# Fitting a nanobody to a general stress protein

How do you bind a surface where oily side chains lie right beside charged ones? On this general stress protein from Bacillales, helices and strands mix leucine, isoleucine, methionine and aromatic rings with lysine and glutamate. A binder must cover the nonpolar groups without stranding a charge away from water.

Our target was: MTKRIDVENVVKAKETIEELVREGTHKEDIYVFSHETDLEDKMAEVFGTEEVGMKEQGVLNKIKNIFSKRGDELRDQFEALGLSEQSAREAEEVLDDGRLVIVVTSE

Our starting nanobody, of 117 residues, was: QVQLQESGGGLVQAGGSLRLSCKASGIIFGIVFMTWYRQAPGKERELVALISPSGDSDTVDSVKGRFTISRDNVQNTVYLEMNNLKPEDTAVYYCNALNIPLLRSYWGQGTQVTVSS

A model of the two together, with the target as the first chain:
């Protein structure tokens, strides 16, 4: 059963994730969504662990261009994780307000 | 235990065509960006094409008009259609699944494409 938890900011998100893990939720089941403005930090973290020499900026730019063309891309991802259409629309609004959305995928 | 398995590589004459496939398992396919990279001998791995979870795609200029990326979210498979192949397209081609909400990426083992002149 997929759960949605809206949080005010990164500090609250971290606290929520720590509590979920303490209560037995696996980290691989905890998805964190934020507005695209922190996409650069996310991509830098992903590529910072890669062993091959890659230029993350080209990938980042193409991802940013996709989000610019398709504002509902995050909504589709929420639905793929198991949120209803209405919950996915609400989550997108939370992100537009500058808050964060945590999605937990578990049975 | 995420697994990405490329297939469809091989030897082809210049001007020919190949279709690469990458089958994914162990991931929620509908949230990952799927990407093809390639690496020629002595060079860095380079981006070739990228496709979003919803199917929006882009390719690098050097292959634009010749390569097309697509995905089948029912079969959990991404494809690279390569037409009008040139010797400079010779490389090992890798698929990558990028899960931004989990801050993770996953690599396949690669498939060799060799284009003879």
């Amino acid at each position: 059963m997929t759960k949605r938890i809206d949080v005010e900011n990164v500090v609250k998100a971290k606290e929520t994730i720590e509590e979920l893990v303490r209560e037995g939720t696996h980290k691989e089941d905890i998805y964190v969504f934020s507005h695209e403005t922190d996409l650069e930090d996310k991509m830098a973290e992903v590529f910072g662990t890669e062993e091959v020499g890659m230029k993350e900026q080209g990938v980042l730019n193409k991802i940013k261009n996709i989000f610019s063309k398709r504002g509902d891309e995050l909504r589709d991802q929420f639905e793929a994780l198991g949120l209803s259409e209405q919950s996915a629309r609400e989550a997108e609004e939370v992100l537009d307000d500058g808050r964060l959305v945590i999605v937990v995928t578990s049975e | 235990q995420v697994q990405l398995q490329e297939s469809g590589g091989g030897l082809v004459q210049a001007g020919g065509s190949l279709r690469l496939s990458c089958k994914a398992s162990g991931i929620i396919f509908g949230i990952v960006f799927m990407t093809w990279y390639r690496q020629a001998p002595g060079k860095e791995r380079e981006l070739v094409a990228l496709i979003s979870p919803s199917g929006d795609s882009d390719t690098v200029d050097s292959v634009k008009g010749r390569f097309t990326i697509s995905r089948d979210n029912v079969q959990n498979t991404v494809y690279l259609e390569m037409n009008n192949l040139k010797p400079e397209d010779t490389a090992v081609y890798y698929c990558n699944a990028l899960n931004i909400p989990l801050l993770r990426s996953y690599w396949g083992q690669g498939t060799q494409v060799t284009v003879s002149s």

Everything you will hear about structures and binding came from computation, and none of it was measured. Numbering runs sequentially along each chain, without an antibody scheme. A script chose the mutations, and each design was compared with the baseline, the best design up to that point.

## I28P + P101L

I28P + P101L ranked far worse. In the baseline, CDR1's I28 lay against target L81, while CDR3's P101 nestled against target Y31 and F33 and shared a backbone hydrogen bond with target V32. The mutant had no reliable placement. Moving a proline out of one loop and into another may have reshaped both.

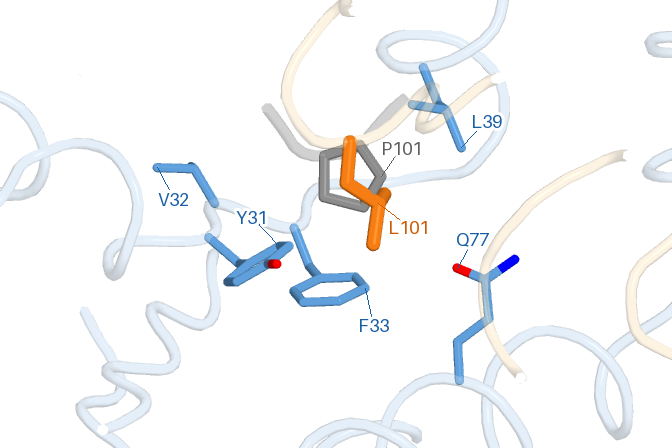
P101L near target Y31, V32 and F33, with the old side chain gray, the new one orange and target residues blue. Each close-up shows one of several predicted models, with close polar atoms joined by dashes; the text goes by what most predictions agree on, which may be fewer bonds.

## S54H + R104H

S54H + R104H was predicted to impair binding severely. S54, in CDR2, had hydrogen-bonded to target R70 and E73, whereas CDR3's R104 only grazed target E28 and V46. No convincing complex emerged. Perhaps a histidine ring could not fit where the small hydroxyl had, though either mutation could have been responsible.

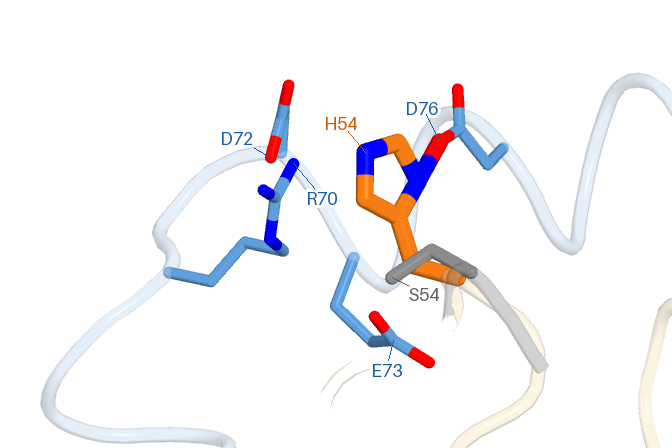
S54H beside target R70 and E73.

## I100G + P101L

With I100G + P101L, the modelled interaction got much weaker. CDR3's I100 had reached among target L39, K42, M43 and I63, and its neighbour P101 had held the target's strand. The mutant's position was uncertain. Glycine offers nothing to bury, and removing proline as well probably loosened the loop.

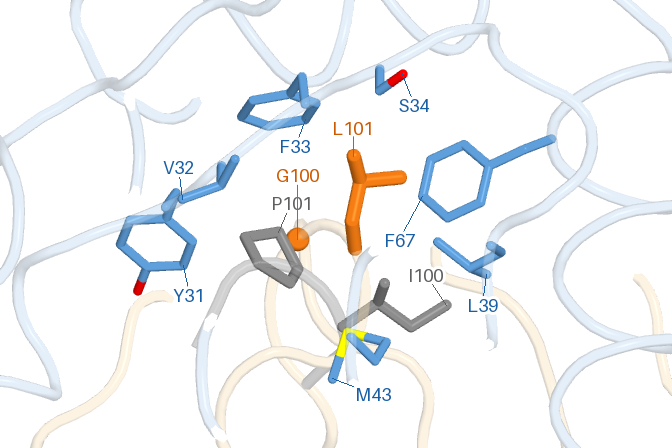
I100G + P101L with target Y31, F33, L39 and M43.

## I31E + S52A

I31E + S52A was expected to hurt badly. CDR1's I31 had rested against target Y31, Q77 and L81; CDR2's S52 had touched target I66 and hydrogen-bonded to target E73. The prediction settled on no arrangement. Charging a largely nonpolar contact and deleting a hydroxyl were both plausible costs.

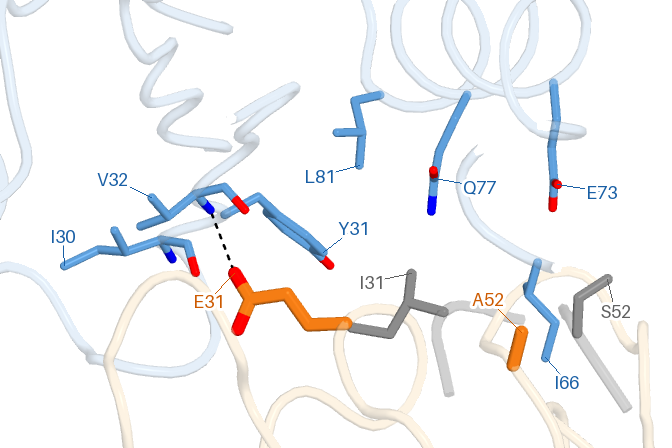
I31E + S52A among target Y31, I66, E73 and L81.

## I31P + L103Q

Predicted binding fell sharply with I31P + L103Q, and no trustworthy complex remained. Proline may have bent CDR1 away from target Y31 and L81. In CDR3, L103 had covered target K42, E45 and V46. Remember that lysine and glutamate have hydrocarbon stems, which leucine may suit better than polar glutamine does.

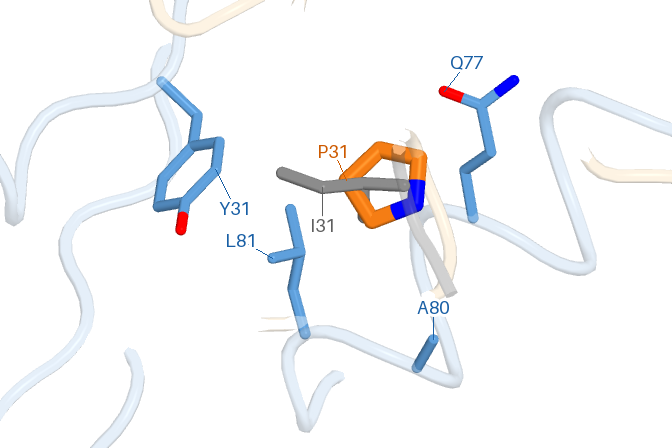
I31P facing target Y31, Q77 and L81.

## F33L + S52D

F33L + S52D also ranked far worse. The binder's F33, in CDR1, had leaned on target I63 and F67, and S52 had bonded to target E73. Aspartate could have repelled that glutamate, but without a dependable model we could not separate this from the loss of the ring.

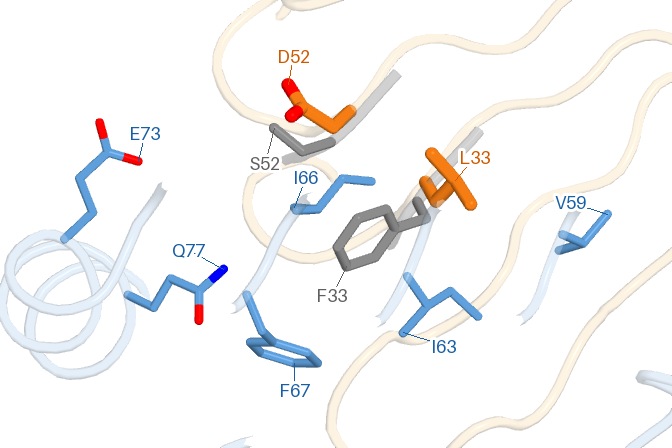
F33L + S52D near target I63, F67 and E73.

## I31L + F33I

I31L + F33I was predicted to improve binding and became the baseline. Within CDR1, L31 kept target Y31, Q77 and L81 and also reached the target's F33. The binder's I33 met target I66 in place of I63 and F67.

The neighbours adjusted too. Binder G30 gained a backbone hydrogen bond to target Q77, binder L50 took over from S52 against target I66, and binder P53 moved from target Q77 to E73. Binder S54 lost its bond to target R70. Reshaping two hydrophobic side chains apparently seated the loops better, though neither earned the credit alone.

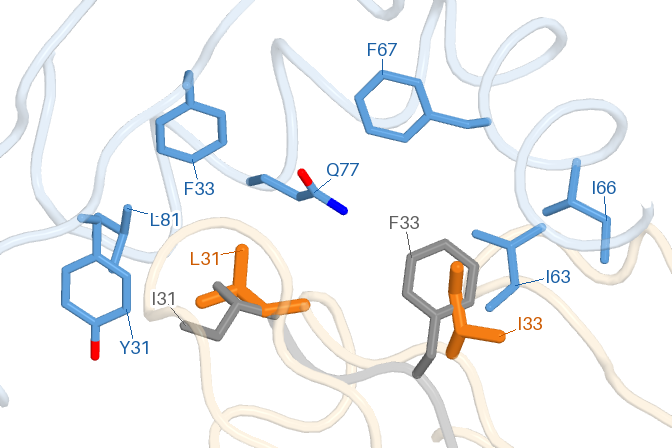
I31L + F33I with target Y31, F33, I66 and L81.

## S52R + R104H

S52R + R104H made the modelled interaction far weaker. In the new baseline, S52 bonded to target E73 and R104 formed a salt bridge with target E28. The mutant could not be placed with confidence. Arginine might have complemented that first glutamate but may have been too bulky, while mostly neutral histidine would bridge poorly to the second.

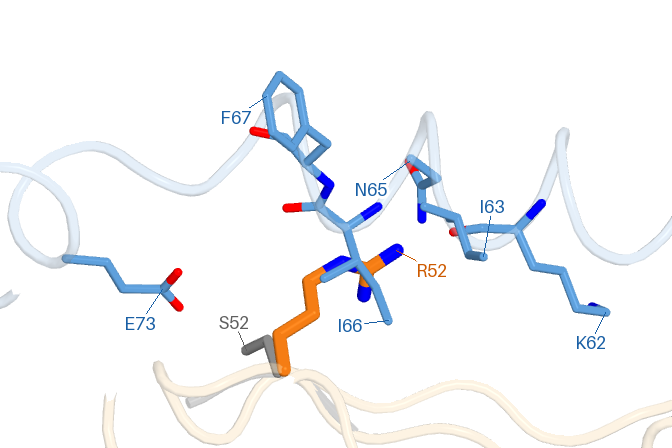
S52R overlaid on the baseline's pose, near target I66 and E73.

## G30K + T59D + S105Q

G30K + T59D + S105Q ranked better, and all three were carried forward. K30 in CDR1 and D59 in CDR2 kept their predecessors' backbone hydrogen bonds, to target Q77 and K62 respectively; such bonds need no particular side chain. In CDR3, the longer Q105 settled against target V46, which serine had merely brushed. Framework E44 also gained a salt bridge to target K55. Either addition might have helped, but no design isolated them.

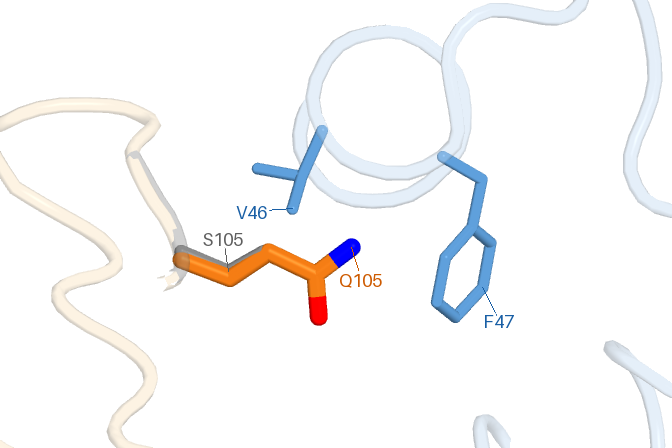
S105Q beside target V46 and F47.

## L98I + I100L

L98I + I100L, just an exchange of isomers in CDR3, was expected to hurt greatly. I98 kept target M43 and V46 but lost I63, which binder I33 picked up. L100 touched target L39, M43 and F67, as isoleucine had. These contacts hardly explained so large a drop; the position of the side-chain branch may have mattered.

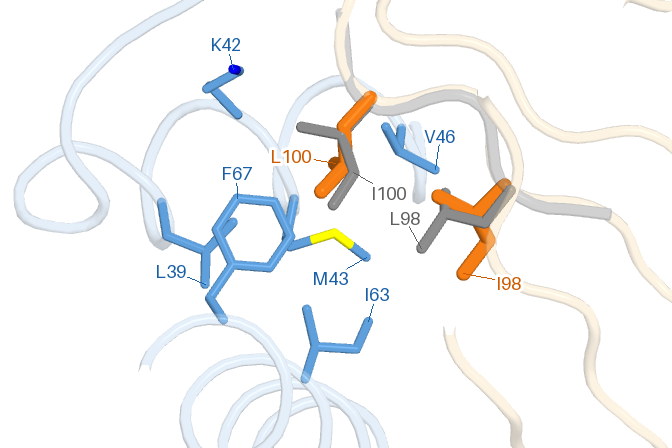
L98I + I100L among target L39, M43, V46 and I63.

## D58N + I100Y + P101Q

D58N + I100Y + P101Q was predicted to impair binding heavily, and no credible complex formed. CDR2's D58 had made a salt bridge with target K62, which neutral asparagine cannot do. Tyrosine may have crowded the hollow around target L39, M43 and F67, and glutamine lacked proline's ring for the target's aromatics.

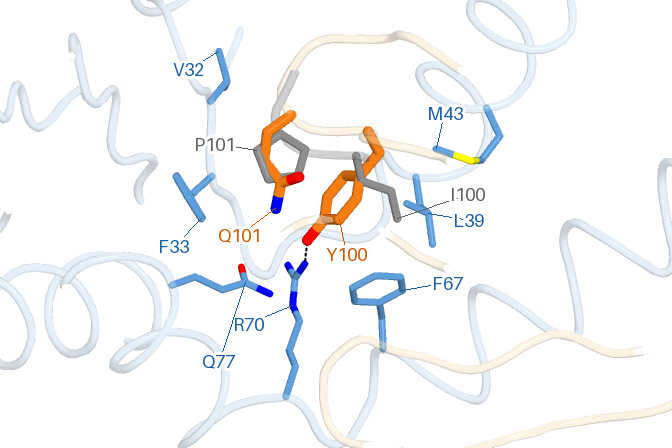
I100Y + P101Q near target F33, L39, M43 and F67.

## L50A + D58T + L103N

For L50A + D58T + L103N, the ranking was much worse and the binder's position unresolved. CDR2's L50 had spanned target K62, I63 and I66, a reach that alanine lacks. Threonine removed the charge facing target K62, and asparagine put a short amide where leucine had covered target V46. The losses may have compounded.

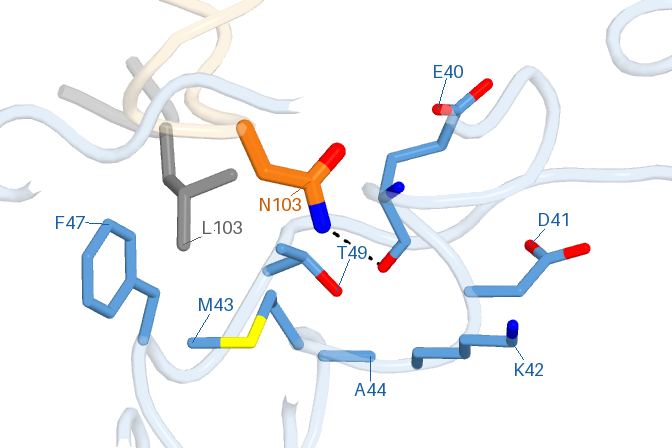
L103N near target K42 and M43.

## I100T + L103F

The modelled interaction weakened markedly with I100T + L103F. The smaller, more polar T100 retained target M43 and F67 but lost L39. F103 kept target K42 and traded E45 and V46 for target V32. Binder L98 also left target V46, and binder E44 lost its salt bridge to target K55. CDR3 seemed to have lost part of its grip on the helix.

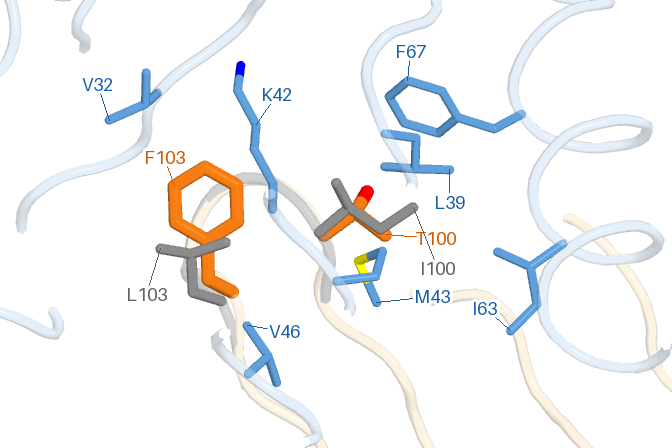
I100T + L103F with target V32, L39, K42 and V46.

## V32N + D56R + P101L

V32N + D56R + P101L was expected to hurt severely. The binder's V32, in CDR1, had no lasting target contact, but CDR2's D56 had lain against target K69, where arginine would bring like charges together. Once more, a design without the proline at 101 gave no reliable model, leaving the cause open.

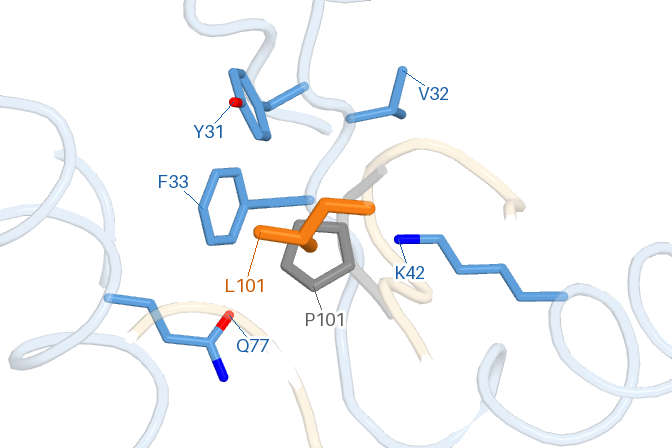
P101L against target Y31, V32 and F33.

## L50Y + D58E

L50Y + D58E ranked worse, though less drastically. In CDR2, Y50 kept target K62 and I66 but lost I63, now touched by binder I33. E58 only skimmed target K62 and N65, and the salt bridge was gone despite the conserved charge. Binder D56 left target K69, and binder D59 lost its backbone bond to target K62. The larger side chains may have nudged the loop away.

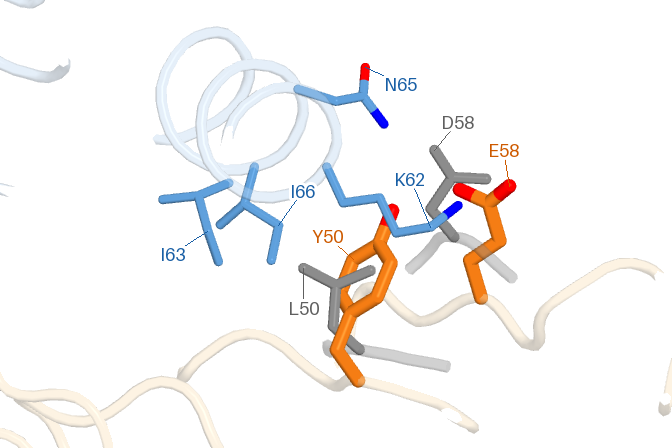
L50Y + D58E along target K62, I63, N65 and I66.

## L98R + Q105E

With L98R + Q105E, predicted binding dropped steeply. In CDR3, R98 held target I63 but gave up M43 and V46, while E105 left V46 and found no stable partner. Binder L103 lost target V46 too, and binder L50 and D56 lost target I63 and K69 respectively. New contacts, from framework Y37 to target E56 and V59 and from binder I33 to target I63, did not compensate. Charges probably suited this oily patch poorly.

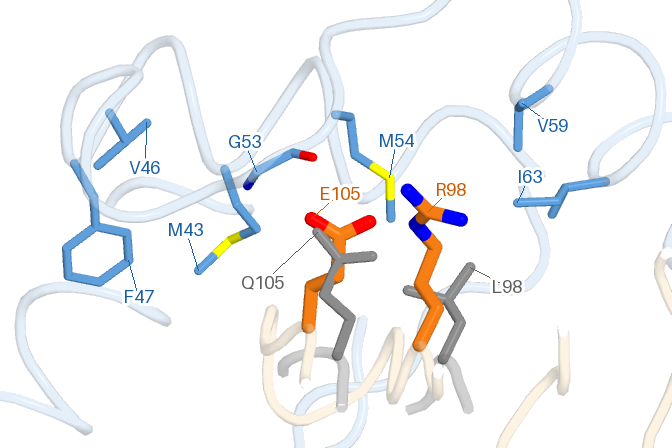
L98R + Q105E near target M43, V46 and I63.

## N99Y + I100D

N99Y + I100D left the modelled interaction far weaker, with no clear docking arrangement. CDR3's N99 had only grazed target Y31, whereas I100 had sat among target L39, M43 and F67. Burying a carboxylate there would be costly, although the tyrosine's bulk could also have interfered.

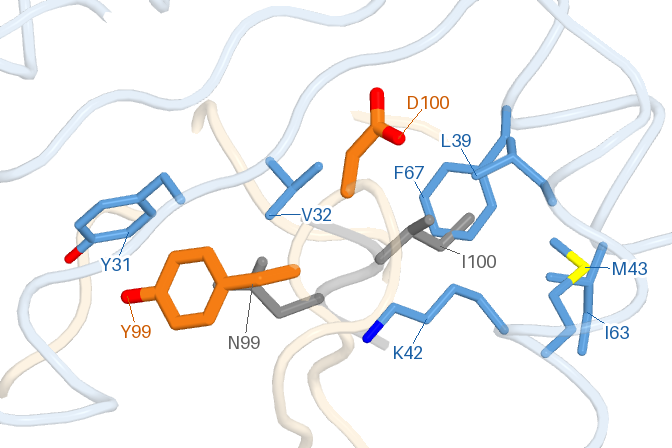
N99Y + I100D with target Y31, L39, M43 and F67.

## D56R + D58A + P101L

D56R + D58A + P101L ranked far below the baseline. It removed the CDR2 acids that had faced target K69 and K62, together with the CDR3 proline at the target's strand. No secure placement resulted, plausibly because both charge matching and loop shape suffered.

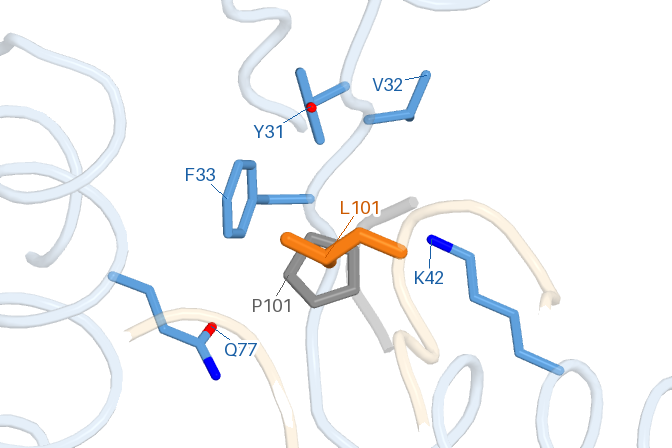
P101L beside target Y31, F33 and K42.

## D58Y + P101F

D58Y + P101F was predicted to impair binding greatly. Tyrosine could not reproduce the salt bridge to target K62. Phenylalanine might have stacked with target Y31 and F33, but it lacks proline's hold on the backbone. The complex was too uncertain to tell which mattered.

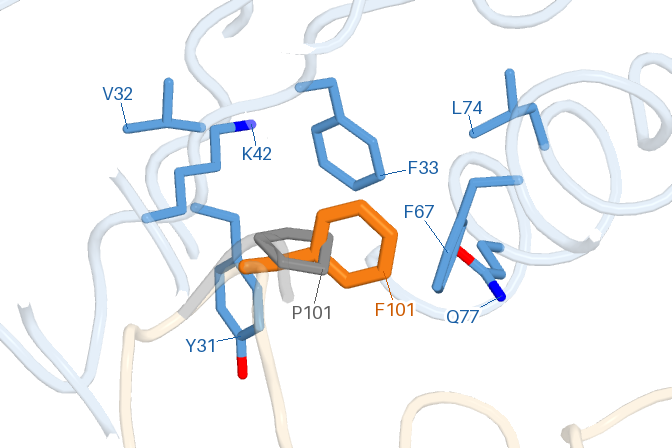
P101F near target Y31, V32 and F33.

## What the predictions favored

The best design overall carried G30K + I31L + F33I + T59D + S105Q. It ranked far better than the start, and its interface was predicted with confidence.

Its sequence was: QVQLQESGGGLVQAGGSLRLSCKASGIIFKLVIMTWYRQAPGKERELVALISPSGDSDDVDSVKGRFTISRDNVQNTVYLEMNNLKPEDTAVYYCNALNIPLLRQYWGQGTQVTVSS

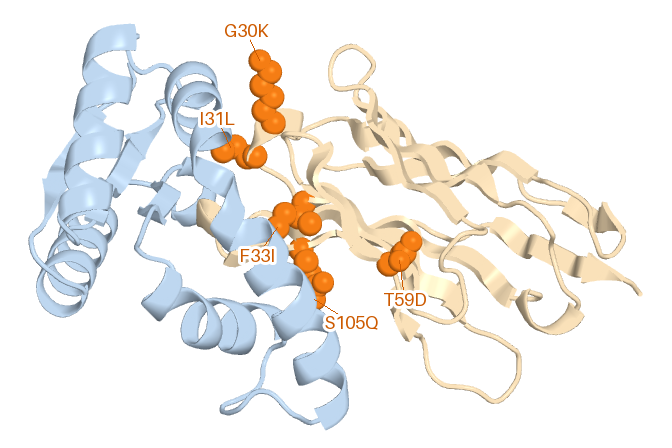
The whole final complex, with the target pale blue, the binder pale orange and side chains that differ from the start as orange spheres.

So what did this target want? The predictions favored a closely fitted, nonpolar CDR3: L98 against target M43, V46 and I63, I100 among target L39, M43 and F67, L102 on target E28 and Y31, and L103 across target K42, E45 and V46. Neutral Q105 helped cover that valine. Binder P101 met the target's aromatic rings and bonded to the backbone of target V32. In CDR1, the favored pair was L31, against target Y31 and L81, with I33.

In CDR2, the models favored leucine at 50 against target I63 and I66, small serines at 52 and 54 near target E73, and aspartates at 56 and 58 facing target K69 and K62. Framework L47 covered target V59, and framework E44 paired with target K55. Binder positions 30 and 59 bonded through their backbones and accepted charged side chains.

The predictions argued against charging the nonpolar contacts, enlarging the CDR2 side chains, or replacing D58, I100, P101 or L103. Even similar residues were no safe bet. Because mutations always came in groups, treat each warning as an inference: the modelled site rewarded precise nonpolar shapes, with acids placed to meet its lysines.